The target is DNA polymerase sliding clamp 1 (pcn1) from Pyrobaculum aerophilum.

Target sequence: MAKQVLTYIDAKEFAYIIDSISVLVEEANFLIRNDGLYLRALDVSRTAMVDLAIPKESFEEFPEVEELRFGLNFKELKKLLRRVKKGDKISMEFEEGRVRIKLIGKSVRSIVVPSIEVVGEELPTPKVVYTAMVKAASDVLATAVKDADAVADEVKFEASEEALIISASSDKGEVEVKLDKNSELVYEFDVKEPASARFSLEYLVDITSKTSKISDIVTIELATAKPIYLSFDIPAGGKISYFIAPRVE

Starting antibody Fv, numbered sequentially along each chain: VH: QVQLQQSGPGLVKPSQTLSLTCAISGDSVSSNSAAWNWIRQSPSRGLEWLGRTYYRSKWYNDYAESVKSRITINPDTSKNQFSLQLNSVTPEDTAVYYCARDEGSQASIEDYFGTGAFDIWGQGTMVTVSS VL: DIQMTQSPSSLSASVGDRVTITCRTSQSISSYLNWYQQKPGKAPKLLIYAASSLQSGVPSRFSGSGSGTDFTLTISSLQPEDFATYYCQQSYTFGQGTKVEIK

The two are predicted to dock like this:
């Protein structure tokens, strides 16, 4: 009988990943395949999607399975993960109807949670042809979005050949953040066609705040009136990314 | 640019099988962002969606309830085509048959999974069911 | 099962007229609705998607609006090439069509 355990060396990083996913959802299905750990989920309003992919090489231990699907509620998992210390590992052992989760450091702390097996369709990748890509410091995006949230409930992203402009306006005030293509905080800038779209701030503040603890770099992709794509590379390998649907006029 | 080219016979006898093919250029039938549909049009029923096939990690089909017992839609990845088979036809199946691609573009992320709007259509095939 | 009703079934108009066509759905399943133009012997052509978004290559005189169960297609100044039948569509259901004819 093959052992069904995965072990992630950096439990703190894993905790940030769980926090980032939980911005959109309180529970989700994970999918383990022979090459990695995967998750896709939509928020309840179906306006935002989170996509997680972590290759098996990023784990200290990884199950030898064709496919293992399990669902977790994040409320209890997050309570355990708040106690993570620097240097802790996290281990998950999959049993029938339950998952044994361990924080492995100077001591071993554990919880057993029920797994939810949900029969469902795998979510496809949204089909969008992007015309603008900007790779920048993630804390700059987080700050820009937080500033926008102070004055409005939506934010406008405008990419031109020269800059990415992030702006918001209401009767309370106006905010504009300009990321010039030559800025030290912009690492890549590729605009094939100008792009402009507006997005709800409902999730953006928390997404950018949580993910900036995972990655110092965000990749931003835009097309006029299409979903924004935000991508964050995980230091141990893999990626967490988001699609957010545009506001329609 | 994506184009859809239809082929198949325009006359089918009652109780036989209607068989049509739609060839795709500029896109793949196995595209994970598109769905491939058959839609027909007649004076009595107007525009009527019949079904679709699409690839999302595996192949899926959705069929309209009105024809579900008689319809099959199959992809052919080697020829980059998809087909319609409608069994046991009657004169009520006389219509212009169209293939169409759908691609969503709305405020929900699901709309970008290739559902919703039919943005590319084939040229249409008039099929008459008559003795 | 969605019922879709277009109004009017047909209309006569002159070049330059403002034309308004409505589509009413029996339920609010999606916030968005699509509009198509069809000329005799041709396949339908997508004009408006997601209630108000203009498809690439479609003239700006076409516009869409509405939400919930009530949607509108407007042609601000009718042109000779706009005499056609117009269909609304949501999910897999089409309206019965509105024929726009020369007065």
């Amino acid at each position: 009988m093959a052992k069904q355990v995965l072990t992630y060396i950096d439990a703190k990083e894993f905790a940030y990943i769980i926090d980032s996913i939980s911005v959109l959802v309180e529970e989700a299905n994970f999918l383990i395949r022979n090459d990695g750990l995967y998750l896709r989920a939509l928020d309840v309003s179906r306006t935002a999607m989170v996509d997680l992919a972590i290759p098996k090489e990023s784990f200290e231990e990884f199950p030898e399975v064709e496919e293992l699907r399990f669902g977790l509620n994040f409320k209890e998992l997050k309570k355990l993960l708040r106690r993570v210390k620097k240097g802790d590992k996290i281990s998950m052992e999959f049993e029938e109807g339950r998952v044994r989760i361990k924080l492995i450091g100077k001591s071993v702390r554990s919880i057993v949670v029920p797994s939810i097996e949900v029969v469902g369709e795998e979510l496809p990748t949204p089909k969008v042809v992007y015309t603008a890509m900007v790779k920048a410091a993630s804390d700059v995006l987080a700050t820009a979005v937080k500033d926008a949230d102070a004055v409005a409930d939506e934010v406008k992203f405008e990419a031109s050949e020269e800059a990415l402009i992030i702006s918001a306006s209401s009767d309370k005030g106006e905010v504009e953040v300009k990321l010039d293509k030559n800025s030290e905080l912009v690492y890549e800038f590729d605009v094939k066609e100008p792009a402009s779209a507006r997005f709800s701030l409902e999730y953006l503040v928390d997404i950018t705040s949580k993910t900036s603890k995972i990655s110092d770099i965000v990749t931003i992709e835009l097309a006029t009136a299409k979903p924004i794509y935000l991508s964050f590379d995980i230091p141990a390998g893999g990626k967490i990314s988001y699609f957010i649907a545009p506001r329609v006029e | 640019q994506v184009q859809l080219q239809q082929s198949g016979p325009g006359l089918v006898k009652p109780s036989q099988t209607l068989s049509l093919t739609c060839a795709i250029s500029g896109d793949s039938v196995s595209s994970n962002s598109a769905a491939w549909n058959w839609i027909r049009q007649s004076p009595s029923r107007g525009l009527e969606w019949l079904g679709r096939t699409y690839y999302r990690s595996k192949w899926y089909n959705d069929y309209a309830e009105s024809v579900k017992s008689r319809i099959t839609i199959n992809p052919d990845t080697s020829k980059n085509q998809f087909s319609l088979q409608l069994n046991s036809v009657t004169p009520e199946d006389t219509a212009v048959y169209y293939c169409a691609r759908d691609e969503g573009s709305q405020a929900s992320i699901e709309d970008y999974f290739g559902t919703g709007a039919f943005d590319i259509w084939g040229q249409g095939t008039m099929v008459t069911v008559s003795s | 099962d969605i019922q879709m009703t277009q109004s009017p079934s047909s209309l006569s108009a002159s070049v330059g007229d403002r034309v308004t066509i409505t589509c009413r759905t029996s339920q609010s399943i999606s916030s968005y609705l699509n509009w198509y133009q069809q000329k005799p012997g041709k396949a339908p052509k997508l004009l408006i998607y997601a209630a108000s978004s203009l498809q690439s290559g479609v003239p700006s005189r076409f516009s869409g609006s509405g939400s919930g169960t009530d949607f509108t297609l407007t042609i601000s100044s009718l042109q000779p090439e706009d005499f056609a039948t117009y269909y609304c569509q949501q999910s897999y259901t089409f309206g019965q069509g509105t024929k726009v004819e020369i007065k």

All structures and outcomes are computed rather than measured, with binding judged by how a structure prediction model scores each variant's interface.

## Trial 1

Heavy E103R and I109M alter the CDR-H3 loop of the starting design, whose contacts cannot be assigned reliably. Predicted affinity is essentially unchanged. The variant also lacks a dependable placement, so the start remains the parent.

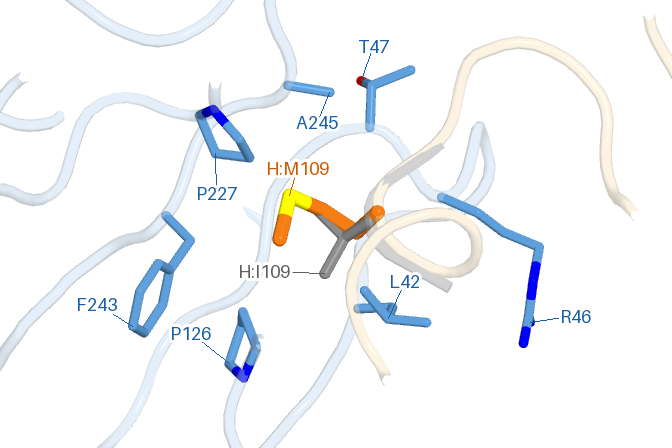
Heavy I109M, with the old side chain gray, the new one orange, and target residues including Leu42 and Phe243 blue. These views use one predicted model apiece and draw its polar contacts as dashes; some don't hold up in repeat predictions, and the text doesn't count them.

## Trial 2

Heavy E103L, S105P and I109M change the same unplaced loop. By the score, the variant is level with the parent. Removing a charge and adding a proline alongside the methionine yields no clear binding mode.

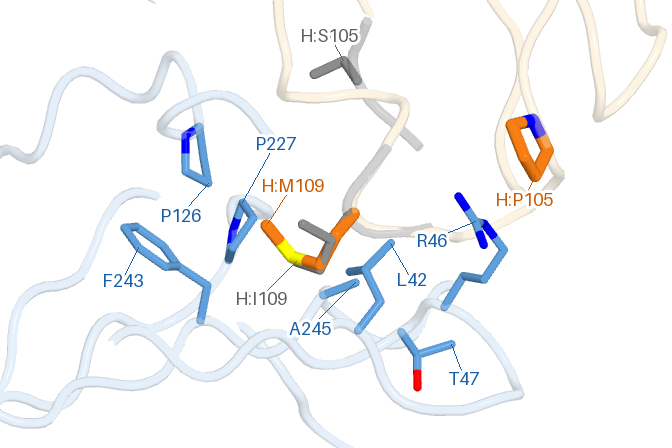
Heavy I109M and S105P with target Leu42, Arg46 and Phe243.

## Trial 3

Heavy I109M is paired with heavy T115R, again at positions without known contacts. The pair is expected neither to help nor to hurt, and docking stays uncertain.

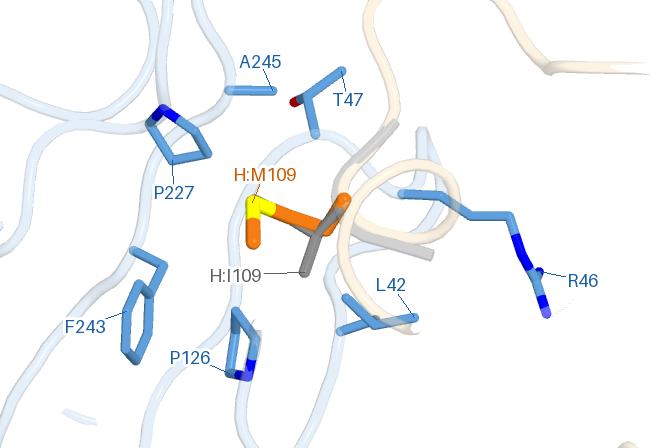
Heavy I109M with target Thr47, Pro126 and Pro227.

## Trial 4

Heavy I109M comes with heavy Y112F, which removes a hydroxyl from the unplaced loop. Expected binding stays about the same. Without a reliable complex, this says little about the hydroxyl's role.

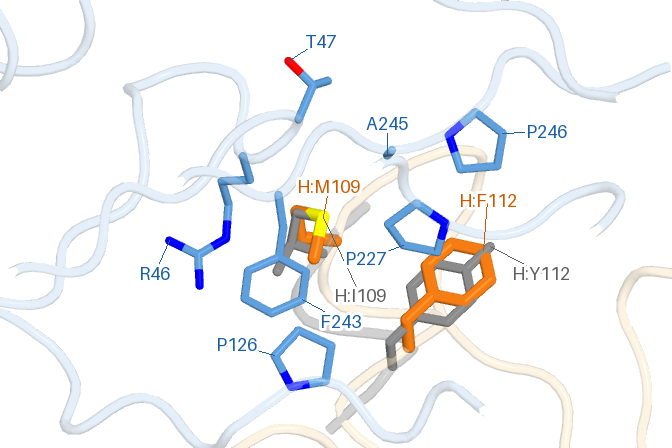
Heavy I109M and Y112F with target Pro126, Pro227 and Pro246.

## Trial 5

Heavy I109M joins light A50Y in CDR-L2; neither old residue has assignable contacts. The variant is slightly superior by the score and becomes the parent.

Heavy Met109 now nestles among target Leu42, Thr47, Ala48, Pro126, Pro227, Phe243, Ile244 and Ala245, and its backbone hydrogen-bonds to that of target Arg46. A flexible, nonpolar side chain plausibly suits this largely hydrophobic pocket. Yet methionine brought no gain in earlier combinations, so light Tyr50, which has no persistent contact, may contribute indirectly.

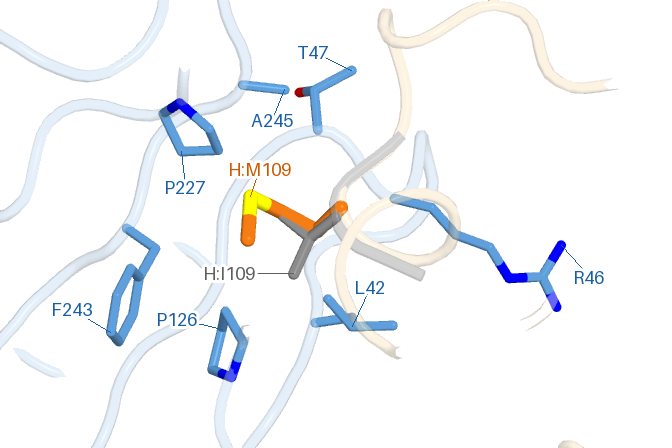
Heavy I109M with target Leu42, Pro227, Phe243 and Ala245.

## Trial 6

Heavy A107V enlarges a residue that grazes target Arg46, Thr47, Ala245, Pro246 and Val248, while light Y50A restores alanine. Together they are expected to reduce affinity. The placement becomes uncertain, perhaps through crowding by the branched valine or loss of the tyrosine.

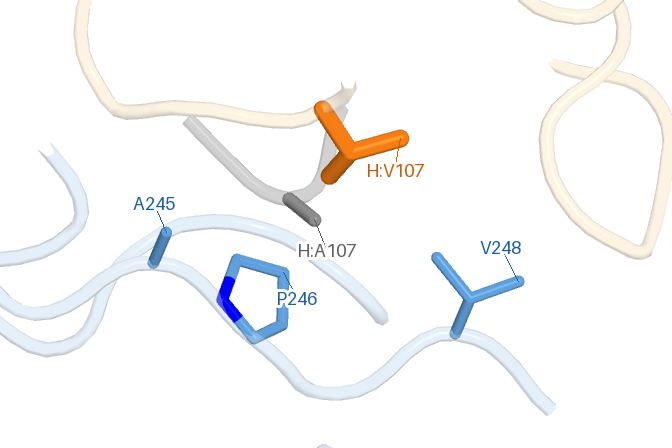
Heavy A107V with target Ala245, Pro246 and Val248.

## Trial 7

Heavy A117Y and I120Y and light Y50A replace residues with no lasting hold on the target. The result roughly ties with the parent by the score and is not kept. None of the new residues engages the target steadily. Heavy Tyr112 gains packing against target Pro126, possibly offsetting lost contacts between heavy Phe113 and target Leu123 and between light Ser91 and target Lys127.

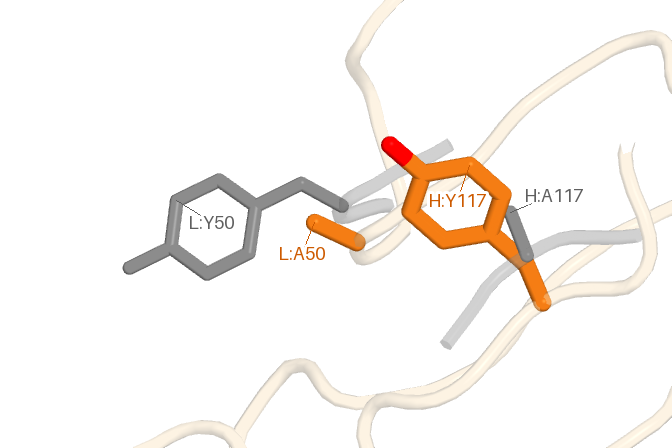
Light Y50A and heavy A117Y, with no target residue near enough to show.

## Trial 8

Heavy S108D, made with light Y50A, replaces a serine that hydrogen-bonds to the backbone of target Arg46. A weaker binder is expected. No dependable complex emerges; aspartate may be unable to replace the serine's bond, although the light swap could also be responsible.

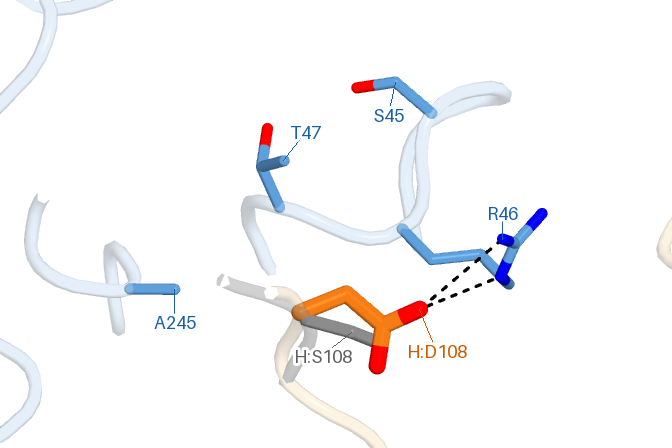
Heavy S108D with target Ser45, Arg46 and Thr47.

## Trial 9

Heavy Y112W accompanies light Y50A. Heavy Tyr112 rests against target Val128, Pro227 and Pro246 and shares a backbone hydrogen bond with target Lys127. The swaps are expected to hurt, and the binding mode is no longer clear. Tryptophan may be too bulky, but its effect cannot be separated from the light swap.

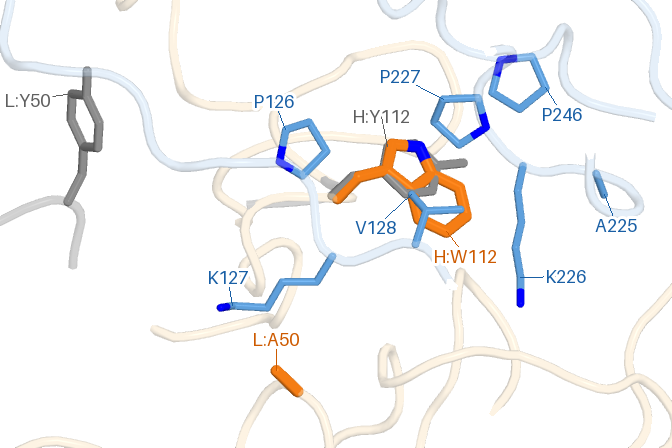
Heavy Y112W and light Y50A with target Val128, Pro227 and Pro246.

## Trial 10

Heavy G116Y and light Y50A change two positions without stable target contacts. This variant is expected to be a far stronger binder, and both swaps carry forward.

Neither new residue holds the target. Heavy Tyr112 trades target Pro246 for Pro126, and heavy Tyr60 stops packing against target Thr224. These shifts do not explain the gain; replacing glycine may restrict CDR-H3 to a more suitable shape.

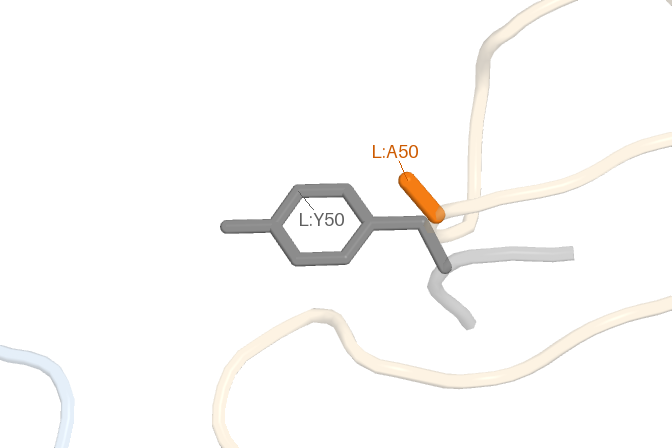
Light Y50A, with no target residue within drawing range.

## Trial 11

Heavy K58E reverses the charge of a CDR-H2 lysine that forms a salt bridge with target Glu193 and leans on target Thr224. Heavy Y116G restores glycine. The variant is far inferior by the score and cannot be placed reliably. Repulsion from target Glu193 and a looser loop are both plausible causes.

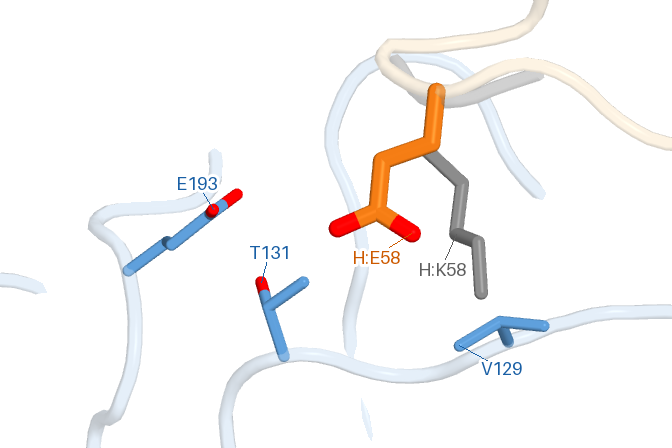
Heavy K58E, with the old binder overlaid on the new pose, and target Val129, Thr131 and Glu193.

## Trial 12

Heavy Y116G and light Y92W, in CDR-L3, replace tyrosines that make no consistent target contact. They are expected to reduce affinity sharply. The resulting contacts are uncertain, but the returning glycine is again a suspect.

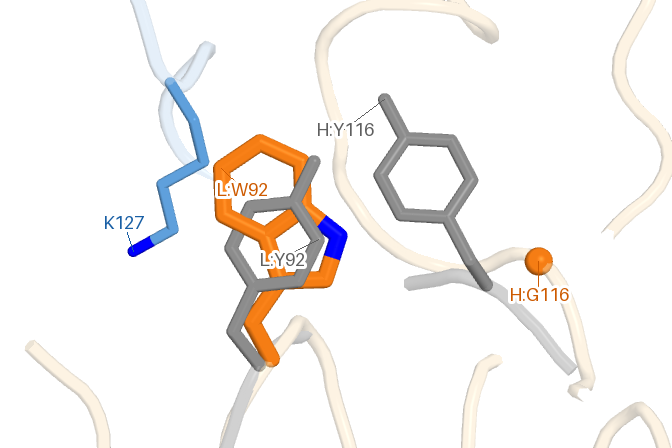
Light Y92W and heavy Y116G with target Lys127, the old binder overlaid on the new pose.

## Trial 13

Heavy T115Y and Y116G move the tyrosine back one place, between positions that do not grip the target. A much weaker binder is expected, with no trustworthy placement. A neighbouring tyrosine apparently cannot compensate for glycine at heavy 116.

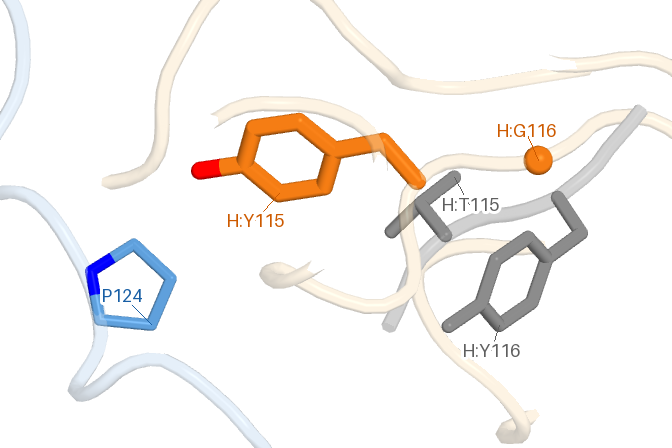
Heavy T115Y and Y116G with target Pro124.

## Trial 14

Heavy Q106P, T115V and Y116D are combined with light A50Y. Of the old residues, only heavy Gln106 steadily touches the target, at Val248. The set is expected to enhance affinity greatly and gives the new parent.

Heavy Pro106 keeps that contact, while the other new residues make no stable ones. Heavy Ser108 regains its bond to the target Arg46 backbone, and heavy Tyr112 returns from target Pro126 to Pro246. Proline may stiffen the loop, though no swap is isolated. Heavy 116 evidently need not be aromatic in this setting.

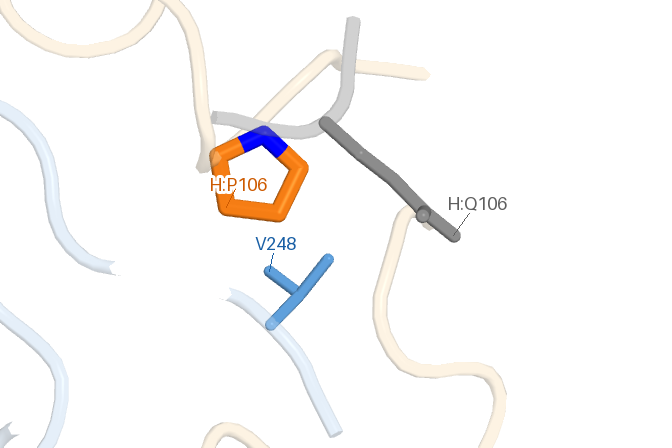
Heavy Q106P with target Val248.

## Trial 15

Heavy Y112L alone removes the ring lying against target Val128, Pro227 and Pro246, at a residue whose backbone bonds to target Lys127. This swap is expected to hurt badly and is dropped. The complex loses its defined arrangement, suggesting that the shorter, branched leucine cannot reproduce a flat ring's fit against the prolines.

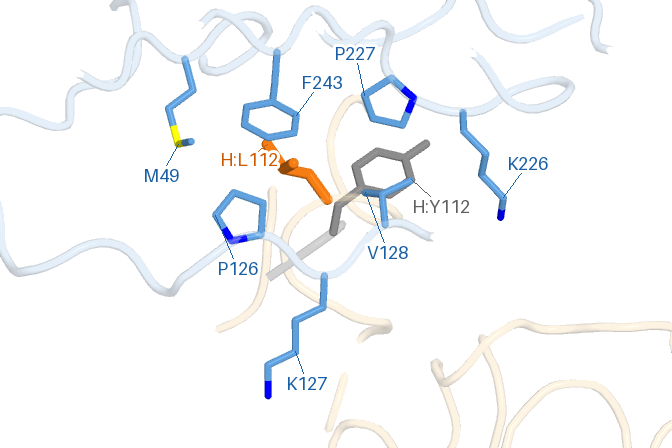
Heavy Y112L with target Lys127, Val128 and Pro227.

## Final design

The best design by the score comes from trial 14. It carries heavy Q106P, I109M, T115V and G116D plus light A50Y, has a confidently modelled interface, and is expected to bind far more strongly than the start.

Final sequence: VH: QVQLQQSGPGLVKPSQTLSLTCAISGDSVSSNSAAWNWIRQSPSRGLEWLGRTYYRSKWYNDYAESVKSRITINPDTSKNQFSLQLNSVTPEDTAVYYCARDEGSPASMEDYFGVDAFDIWGQGTMVTVSS VL: DIQMTQSPSSLSASVGDRVTITCRTSQSISSYLNWYQQKPGKAPKLLIYYASSLQSGVPSRFSGSGSGTDFTLTISSLQPEDFATYYCQQSYTFGQGTKVEIK

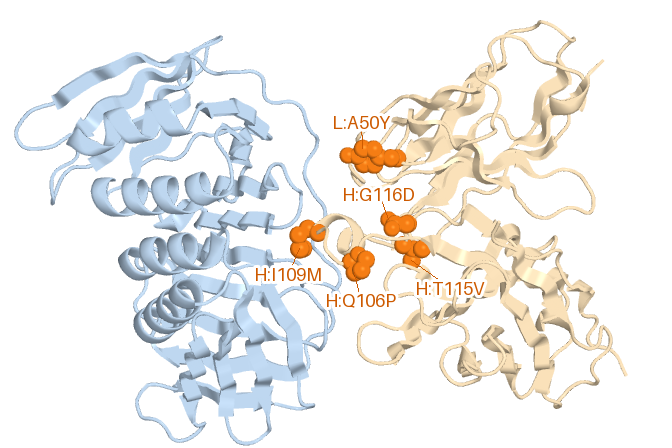
The whole final complex, with the target pale blue, the binder pale orange and side chains that differ from the start as orange spheres.

The predictions favor a hydrophobic CDR-H3 core: methionine at heavy 109 in the pocket around target Leu42 and Phe243, tyrosine at heavy 112 against target Pro227 and Pro246, and phenylalanine at heavy 113 against target Leu42, Met49, Leu123, Pro124 and Pro126. Only the tyrosine is tested by a lone swap.

Polar contacts surround this core. Heavy Ser108 and Glu110 engage target Arg46, heavy Lys58 pairs with target Glu193, and heavy Tyr54 and Tyr60 hydrogen-bond to target Lys226 and Thr224, respectively. Light Ser67 bonds to target Glu121, while light Tyr32 rests on target Pro124.

The predictions also favor what is probably a more constrained loop, with proline at heavy 106 and no glycine at heavy 116. They disfavor leucine at heavy 112 and, less certainly because other swaps came along, heavy Trp112, Val107, Asp108 and Glu58.